Side-chain substitutions in a minibinder against RNA polymerase subunit sigma-24

The binder covers a largely helical surface in the C-terminal half of RNA polymerase subunit sigma-24 from the Chryseobacterium group. Methionine, leucine and phenylalanine side chains lie there among charged residues, and the 65-residue minibinder lays two helices across them. Nothing here was measured, as the structures and all effects on binding come from computation.

Target sequence: MKTKTENISDKELLELCSSGDNSGYSLLYHRYSKAIFNSIFRILNDREDAEDILQEVFVKAFSEIKSLKNVESFGGWIKRIAINQSLNFLRKNKIYFSEIDDDKMLDFNDDDLEEKLAMESRVTELQNIIAEFPPQTRTIVNLFLFEEMPQEEIAKVLNIPHGTVRSYYHRAKKKIFEKLTSKEQNDRSA

Starting binder: SGLTPEQKAFRRFWRRITRRAIRITRRLIRWYERNGGDPEIAAALKAFLRGLRALLRLLRPDDDD

Backbone model:
């Protein structure tokens, strides 16, 4: 059974925040803070650090909230911020990594984490482009790229000629490159 | 014919970054698993790694050039 405050959608709460009504921020914090803390704590495994990161996560989220339009899932969005801030915290505290991991390759610097965040948007963009393909093309592309199935095996599984798989993938690859390259140029021009 | 020079430069740049991101993400997954992380977060990191590998396969120069 929902209370009156639990019936307010995230979209409505975000609109309150955009209009400068501080009740929207308080209600979003109340709604999500425990779940986000748990996500952070499972990464950091330290209560005091997780509490600090939780505060930073909400500050960052609320500072960016005005630039977000039609957020379908505030919970999913803020969880991604929490994961990224937790990973950034681990990188900045190399001593903590060194105590836990003997891998001498553990110098996660600011450039490494910024690169990861940029790559998250690229992976999402790739998946979105693939989702727009017709079903057979989408299937071939997913099997080859994500399941790493050789094209000869794809042909056998789908019961189509190997040349057909090669042709479909070739056209799909070119279209994906065109879309990715076009978006990169537009972003740089802005 | 094949890719434009601009598309080839895009491919080279992003291949380099993608390979580095893969290395970083693998190290992070290993660290996270040793420290008993949330299975949902571990699955998300592994799904992200799979996406990076897919992107790297897409960016391979020897298939269509």
């Amino acid at each position: 059974m929902k209370t009156k405050t639990e019936n307010i959608s995230d979209k409505e709460l975000l609109e309150l925040c955009s209009s400068g009504d501080n009740s929207g921020y308080s209600l979003l914090y109340h709604r999500y803070s425990k779940a986000i803390f748990n996500s952070i704590f499972r990464i950091l495994n330290d209560r005091e650090d997780a509490e600090d990161i939780l505060q930073e996560v909400f500050v960052k989220a609320f500072s960016e909230i005005k630039s977000l339009k039609n957020v379908e899932s505030f919970g999913g969005w803020i969880k991604r911020i929490a994961i990224n801030q937790s990973l950034n915290f681990l990188r900045k505290n190399k001593i903590y990594f060194s105590e836990i991991d003997d891998d001498k390759m553990l110098d996660f610097n600011d450039d490494d984490l910024e690169e990861k965040l940029a790559m998250e948007s690229r992976v999402t963009e790739l998946q979105n482009i693939i989702a727009e393909f017709p079903p057979q093309t989408r299937t071939i592309v997913n099997l080859f790229l994500f399941e790493e199935m050789p094209q000869e095996e794809i042909a056998k599984v789908l019961n189509i000629p190997h040349g057909t798989v090669r042709s479909y993938y070739h056209r799909a690859k070119k279209k994906i490159f065109e879309k990715l390259t076009s978006k990169e140029q537009n972003d740089r021009s802005a | 014919s094949g890719l434009t020079p601009e598309q080839k430069a895009f491919r080279r740049f992003w291949r380099r970054i993608t390979r580095r991101a893969i290395r970083i993400t693998r190290r992070l997954i290993r660290w996270y698993e040793r420290n008993g992380g949330d299975p949902e977060i571990a699955a998300a990191l592994k799904a992200f790694l799979r996406g990076l590998r897919a992107l790297l396969r897409l960016l391979r120069p020897d298939d269509d050039d």

Substitutions are always in the binder, and every residue numbered above 65 belongs to the target. Each design is built on and compared with the best design so far, initially the starting binder.

Design 1. F48→I + L58→K alters helix 2, where F48 lies against target K116, M119, E120 and V123, and L58 against L145, K173 and I176. The pair is predicted to impair binding severely. The binder cannot be placed reliably; a shrunken aromatic contact or a charge among nonpolar side chains could be responsible.

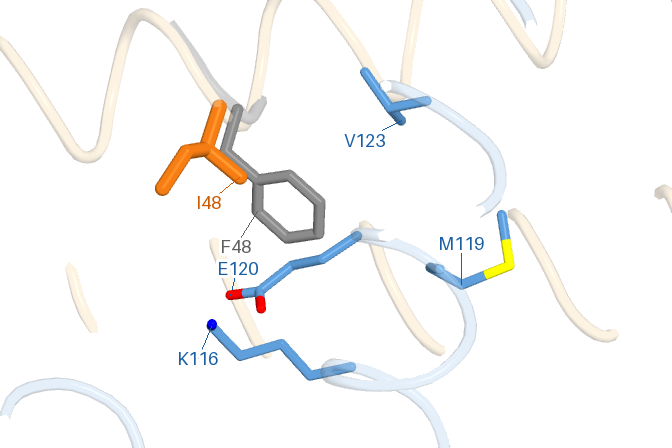
F48→I overlaid on the earlier pose, with the old side chain gray, the new one orange, and target K116, M119, E120 and V123 blue. These views use one predicted model apiece and draw its polar contacts as dashes; the text follows the consensus of the predictions, so the two can differ.

Design 2. L58→T changes only the leucine that meets target L145, K173 and I176. Predicted affinity is much lower, and no dependable binding geometry emerges. Threonine is probably too short and polar to fill this largely hydrophobic site.

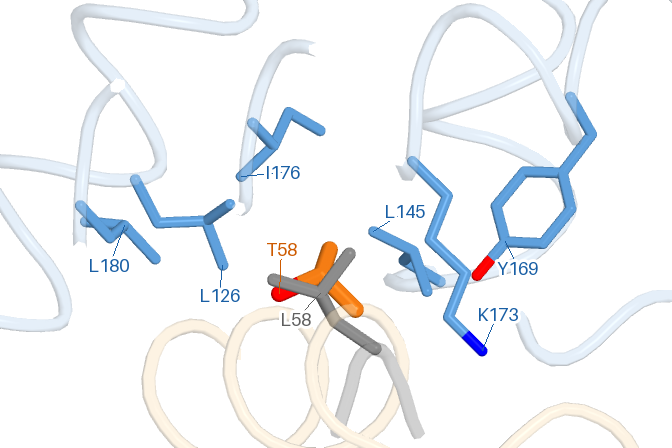
L58→T overlaid on the earlier pose, among target L145, K173 and I176.

Design 3. In F10→Q + I24→H, the phenylalanine being replaced touches target R122, F177, L180, T181 and E184, and the isoleucine F108 and D112. The combination is predicted to be harmless, but offers no gain and is not kept. The binder shifts: Q10 touches only T181, H24 has no stable partner, and binder E6 loses its hydrogen bond to Q185. The contacts do not explain why these losses cost so little.

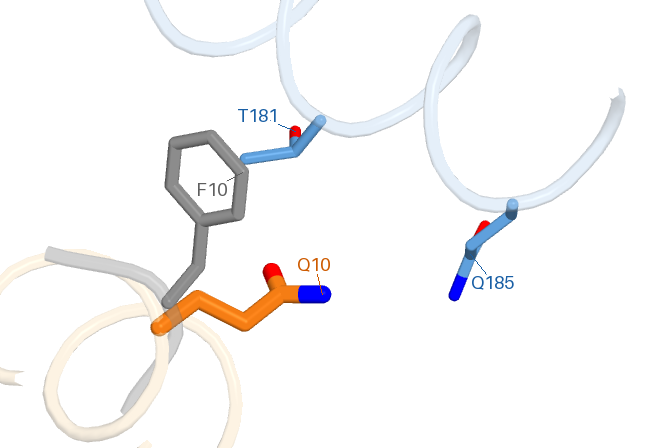
F10→Q near target T181 and Q185, with the old binder overlaid on the new pose.

Design 4. D38→E + L59→A lengthens a loop residue with no persistent target contact and trims a helix 2 leucine resting on target F177. The calculation disfavors the pair and leaves its placement uncertain. Lost hydrophobic cover for F177 is a plausible cause, although the loop substitution may contribute.

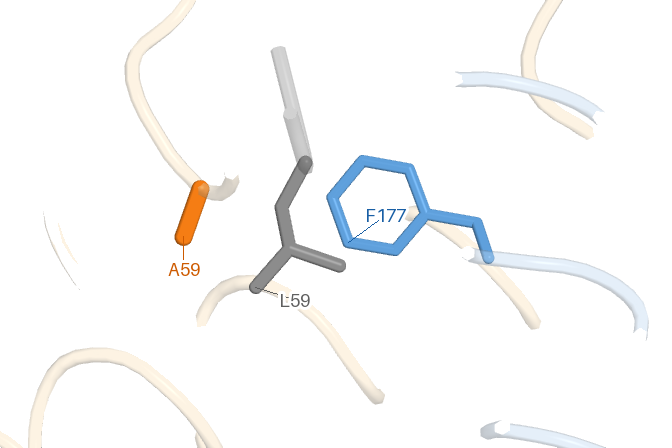
L59→A beside target F177.

Design 5. I24→R + G51→F replaces the isoleucine against target F108 and D112, and a helix 2 glycine that grazes V123 and F146. Predicted affinity is lower. There is no trustworthy model of the complex, but a phenyl ring may crowd a spot where glycine lets the helix approach closely.

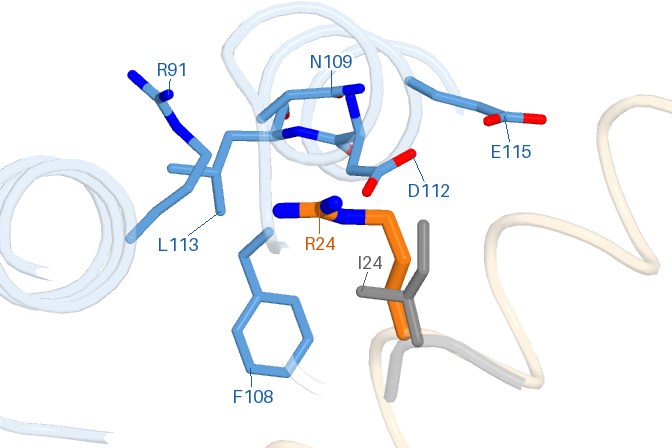
I24→R overlaid on the earlier pose, near target F108, D112 and E115.

Design 6. Q7→E + L58→F alters a helix 1 glutamine touching target T181 and the leucine against L145, K173 and I176. Together they are predicted to be harmful, and the new contacts cannot be assigned. Position 58 may need leucine's shape as well as its hydrophobicity, though the added charge at position 7 could also matter.

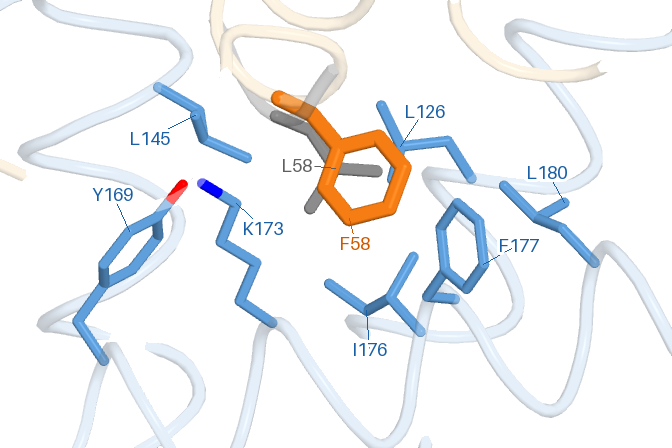
L58→F among target L145, Y169, K173 and I176.

Design 7. F48→V removes the ring spanning target K116, M119, E120 and V123. This substitution alone is predicted to impair binding, and the binder's position becomes unclear. Valine is also nonpolar, so the loss suggests that the reach and broad face of phenylalanine matter.

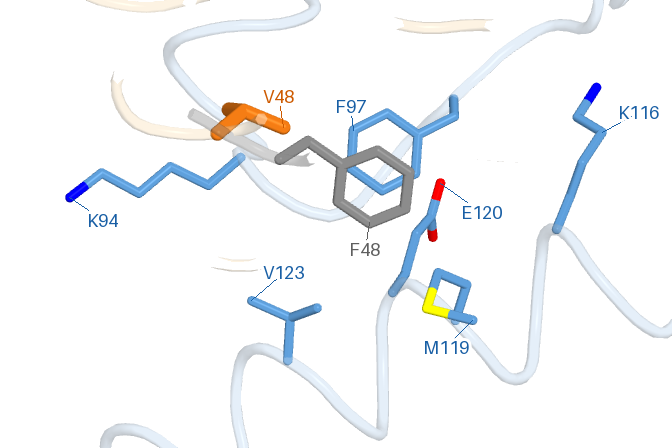
F48→V facing target K116, M119, E120 and V123.

Design 8. R27→P + R57→K replaces arginines that hydrogen-bond to the target backbone, R27 at M105 and R57 at F144. The design is disfavored by the calculation, with no well-defined complex. Proline probably distorts helix 1, and lysine may not reproduce arginine's hydrogen bond, but the effects cannot be separated.

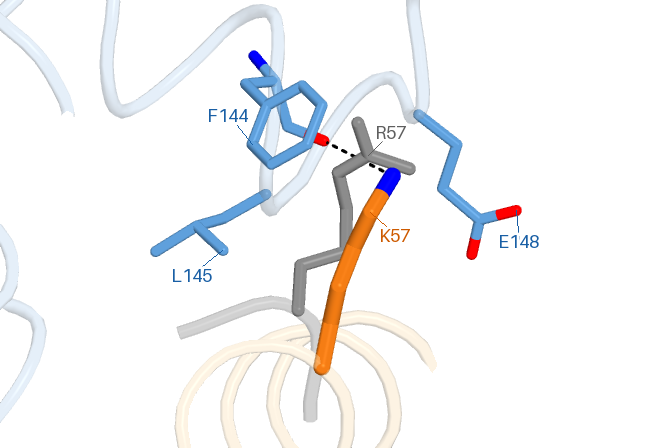
R57→K beside target F144, L145 and E148.

Design 9. I17→Q + A21→R changes the middle of helix 1, where I17 touches target E115 and M119, and A21 touches M119. Predicted affinity is much higher, and this becomes the best design so far. R21 forms a salt bridge with E115 and lies along K116 and M119, while Q17 only brushes E115 and M119. The binder shifts, giving up some contacts, including that of I24 with F108. Arginine plausibly suits an acid beside a nonpolar patch, although the gain belongs to the pair.

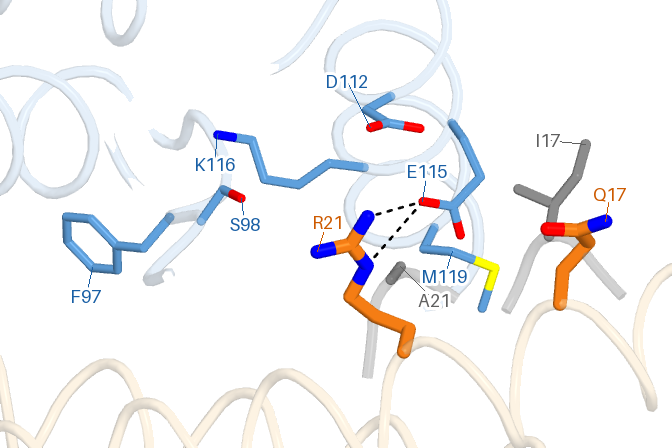
I17→Q + A21→R with target D112, E115, K116 and M119.

Design 10. Q17→N + G51→L concerns residues in only faint contact, Q17 with target E115 and M119, and G51 with V123 and F146. The calculation strongly disfavors it. N17 remains marginal, while L51 presses on V123, Q127 and F146; as the binder moves, F48 loses M119 and L52 loses V123. Bulk at position 51 may pry its neighbors off the target, which would also fit design 5.

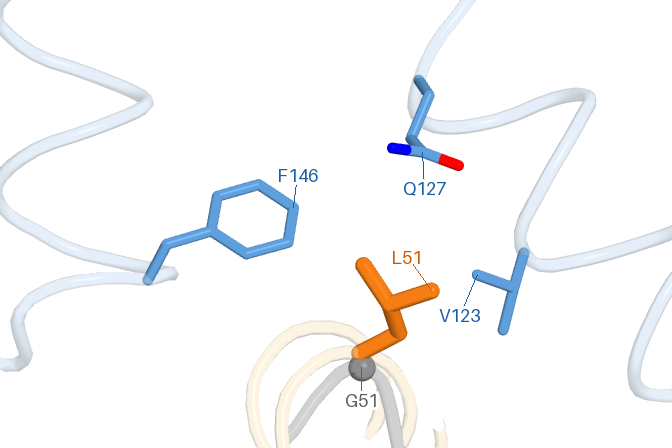
G51→L against target V123, Q127 and F146, with the old binder overlaid on the new pose.

Design 11. T18→W enlarges a helix 1 residue that sits on target M119. It is predicted to be very harmful, and no convincing bound arrangement results. The likeliest reading is that an indole ring needs more room than this position offers.

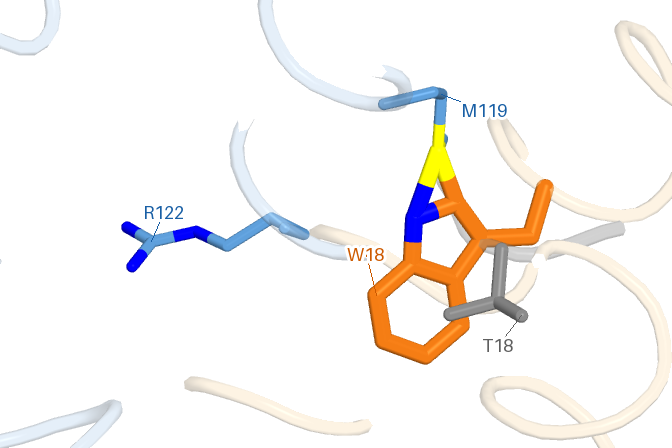
T18→W near target M119 and R122.

Design 12. R21→S + L55→F replaces the arginine paired with target E115 and a helix 2 leucine touching L126. Predicted affinity is lower. In the altered pose S21 retains only M119, F55 reaches M119, R122 and L126, and binder W14 gains a hydrogen bond to E184. These additions may fail to repay the lost salt bridge, or the larger ring may itself fit poorly.

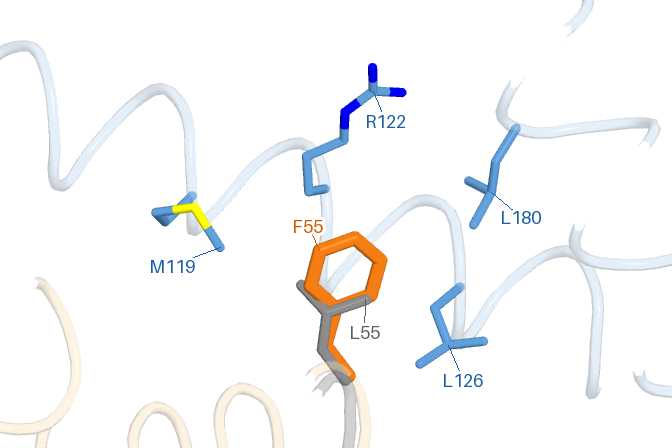
L55→F among target M119, R122 and L126, with the old binder overlaid on the new pose.

Design 13. F48→I + R53→P exchanges the ring on target M119, E120 and V123, and the arginine salt-bridged to E148. The pair is predicted to impair binding greatly, leaving the interface unresolved. Proline probably disturbs helix 2, and the outcome agrees with the earlier designs that shrink residue 48.

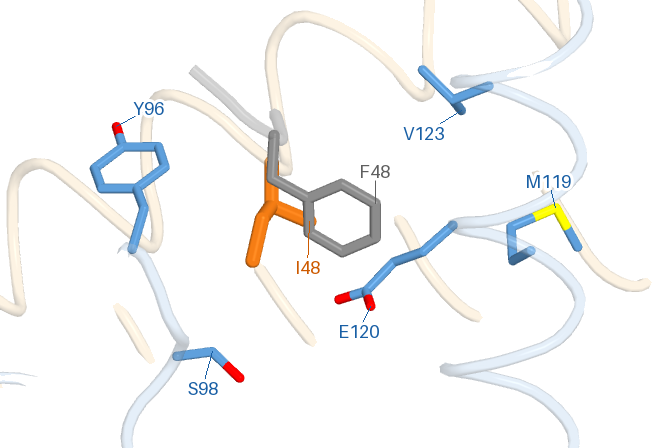
F48→I beside target M119, E120 and V123.

Design 14. L58→K, now alone, replaces the leucine against target L145, K173 and I176. It is strongly disfavored by the calculation, which finds no reliable placement. Burying a charge near target K173 is likely costly, and together with L58→T this points to a need for a nonpolar side chain.

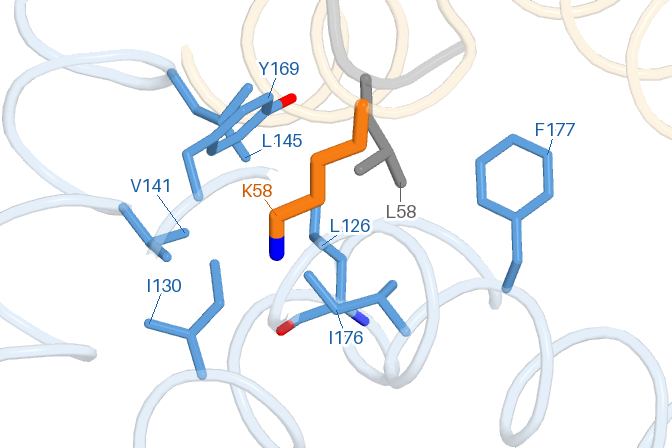
L58→K overlaid on the earlier pose, among target L126, L145, Y169 and I176.

Design 15. Q7→M + T18→M changes Q7, which now touches target F177, and T18, which touches M119. Predicted affinity is far lower. Each methionine keeps its predecessor's partner, and the shifted binder adds a contact from L55 to V123, so the contacts offer no explanation. Crowding at position 18 would fit design 11 but remains conjecture.

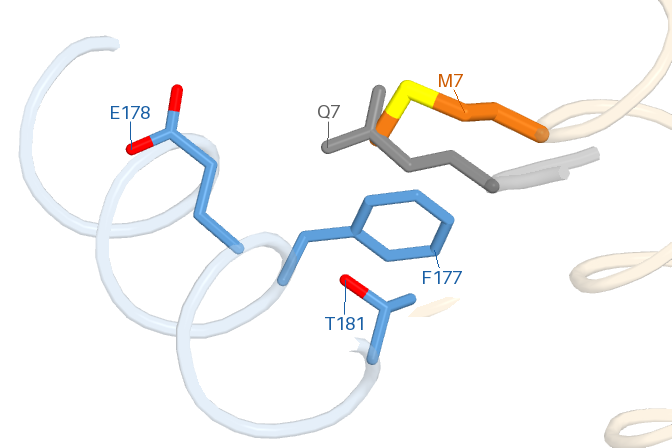
Q7→M near target F177, E178 and T181.

Design 16. L28→Q replaces a helix 1 leucine that has no lasting contact with the target. It is predicted to improve binding and is carried forward. Q28 hydrogen-bonds to target D111, and the binder resettles with F48 touching K116. An amide probably suits this acidic edge of the site better than a hydrocarbon does.

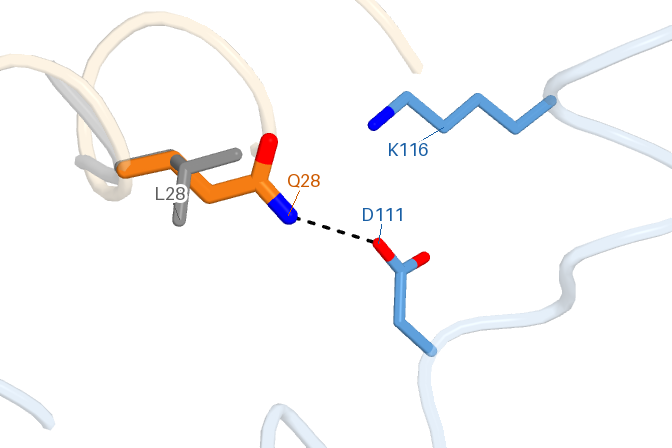
L28→Q near target D111 and K116, with the old binder overlaid on the new pose.

Design 17. F10→I + F13→R replaces F10, which lies on target F177, L180, T181 and E184, and F13, which has no consistent partner. The pair is predicted to be helpful, and both substitutions are kept. I10 holds F177 and T181, while R13 remains free of stable target contact. In the adjusted pose, binder W14 leaves M119 for F177, L180 and T181. The smaller residue 10 may make room for the tryptophan, though neither substitution is tested alone.

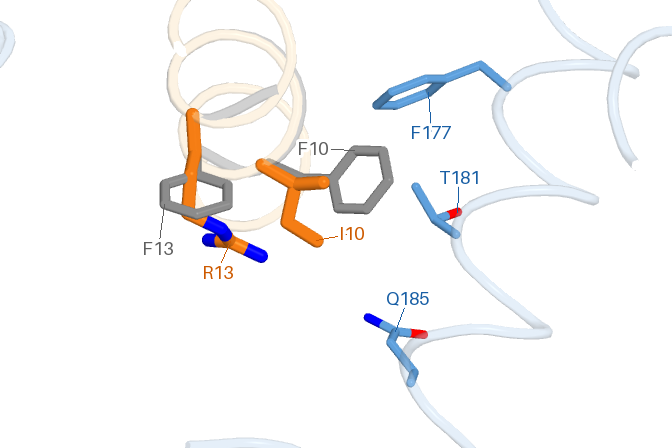
F10→I + F13→R with target F177, T181 and Q185, the old binder overlaid on the new pose.

Design 18. Q28→E + R50→K alters Q28, now resting on target F108, and R50, which hydrogen-bonds to the F146 backbone and pairs with E147. Predicted affinity is essentially unchanged, and the pair is not adopted. E28 sits near the like-charged D111, and K50 keeps the salt bridge but not the hydrogen bond. A shift that brings binder R27 onto D107 may offset these apparent costs.

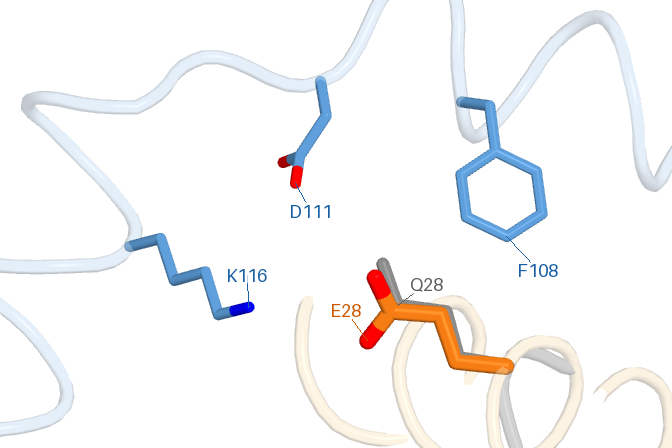
Q28→E near target F108, D111 and K116, with the old binder overlaid on the new pose.

The best design overall is design 17, which carries F10→I + F13→R + I17→Q + A21→R + L28→Q. Its predicted affinity is much higher than that of the starting binder, and its interface is modelled with confidence.

Final binder: SGLTPEQKAIRRRWRRQTRRRIRITRRQIRWYERNGGDPEIAAALKAFLRGLRALLRLLRPDDDD

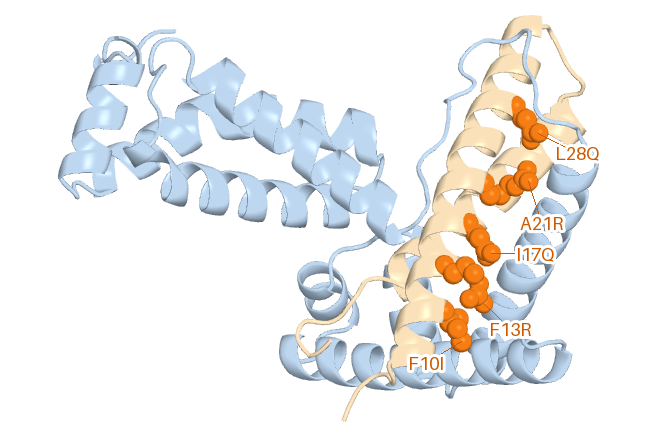
The final complex, with the target pale blue, the binder pale orange and the side chains that differ from the start as orange spheres.

The predictions favor a closely fitted hydrophobic center. The clearest requirements are leucine at binder position 58, against target L145 and I176, and phenylalanine at 48, across M119 and V123. Binder L52, L55 and L59 extend this surface, while I10 and W14 cover the region around target F177, although their individual contributions are not isolated.

Around that center, the favored designs offer polar and basic side chains to the target's acidic edges. Binder R21, introduced with Q17, pairs with target E115; R50 and R53 pair with E147 and E148; and R57 hydrogen-bonds to the F144 backbone. Glutamine is preferred to leucine at position 28.

The calculations argue against polar or charged residues at 58, smaller side chains at 48 and bulk at 18. On the weaker evidence of paired substitutions, they also disfavor large residues at 51 and proline within either helix. Added contacts alone are a poor guide, since several designs gain them while predicted affinity falls.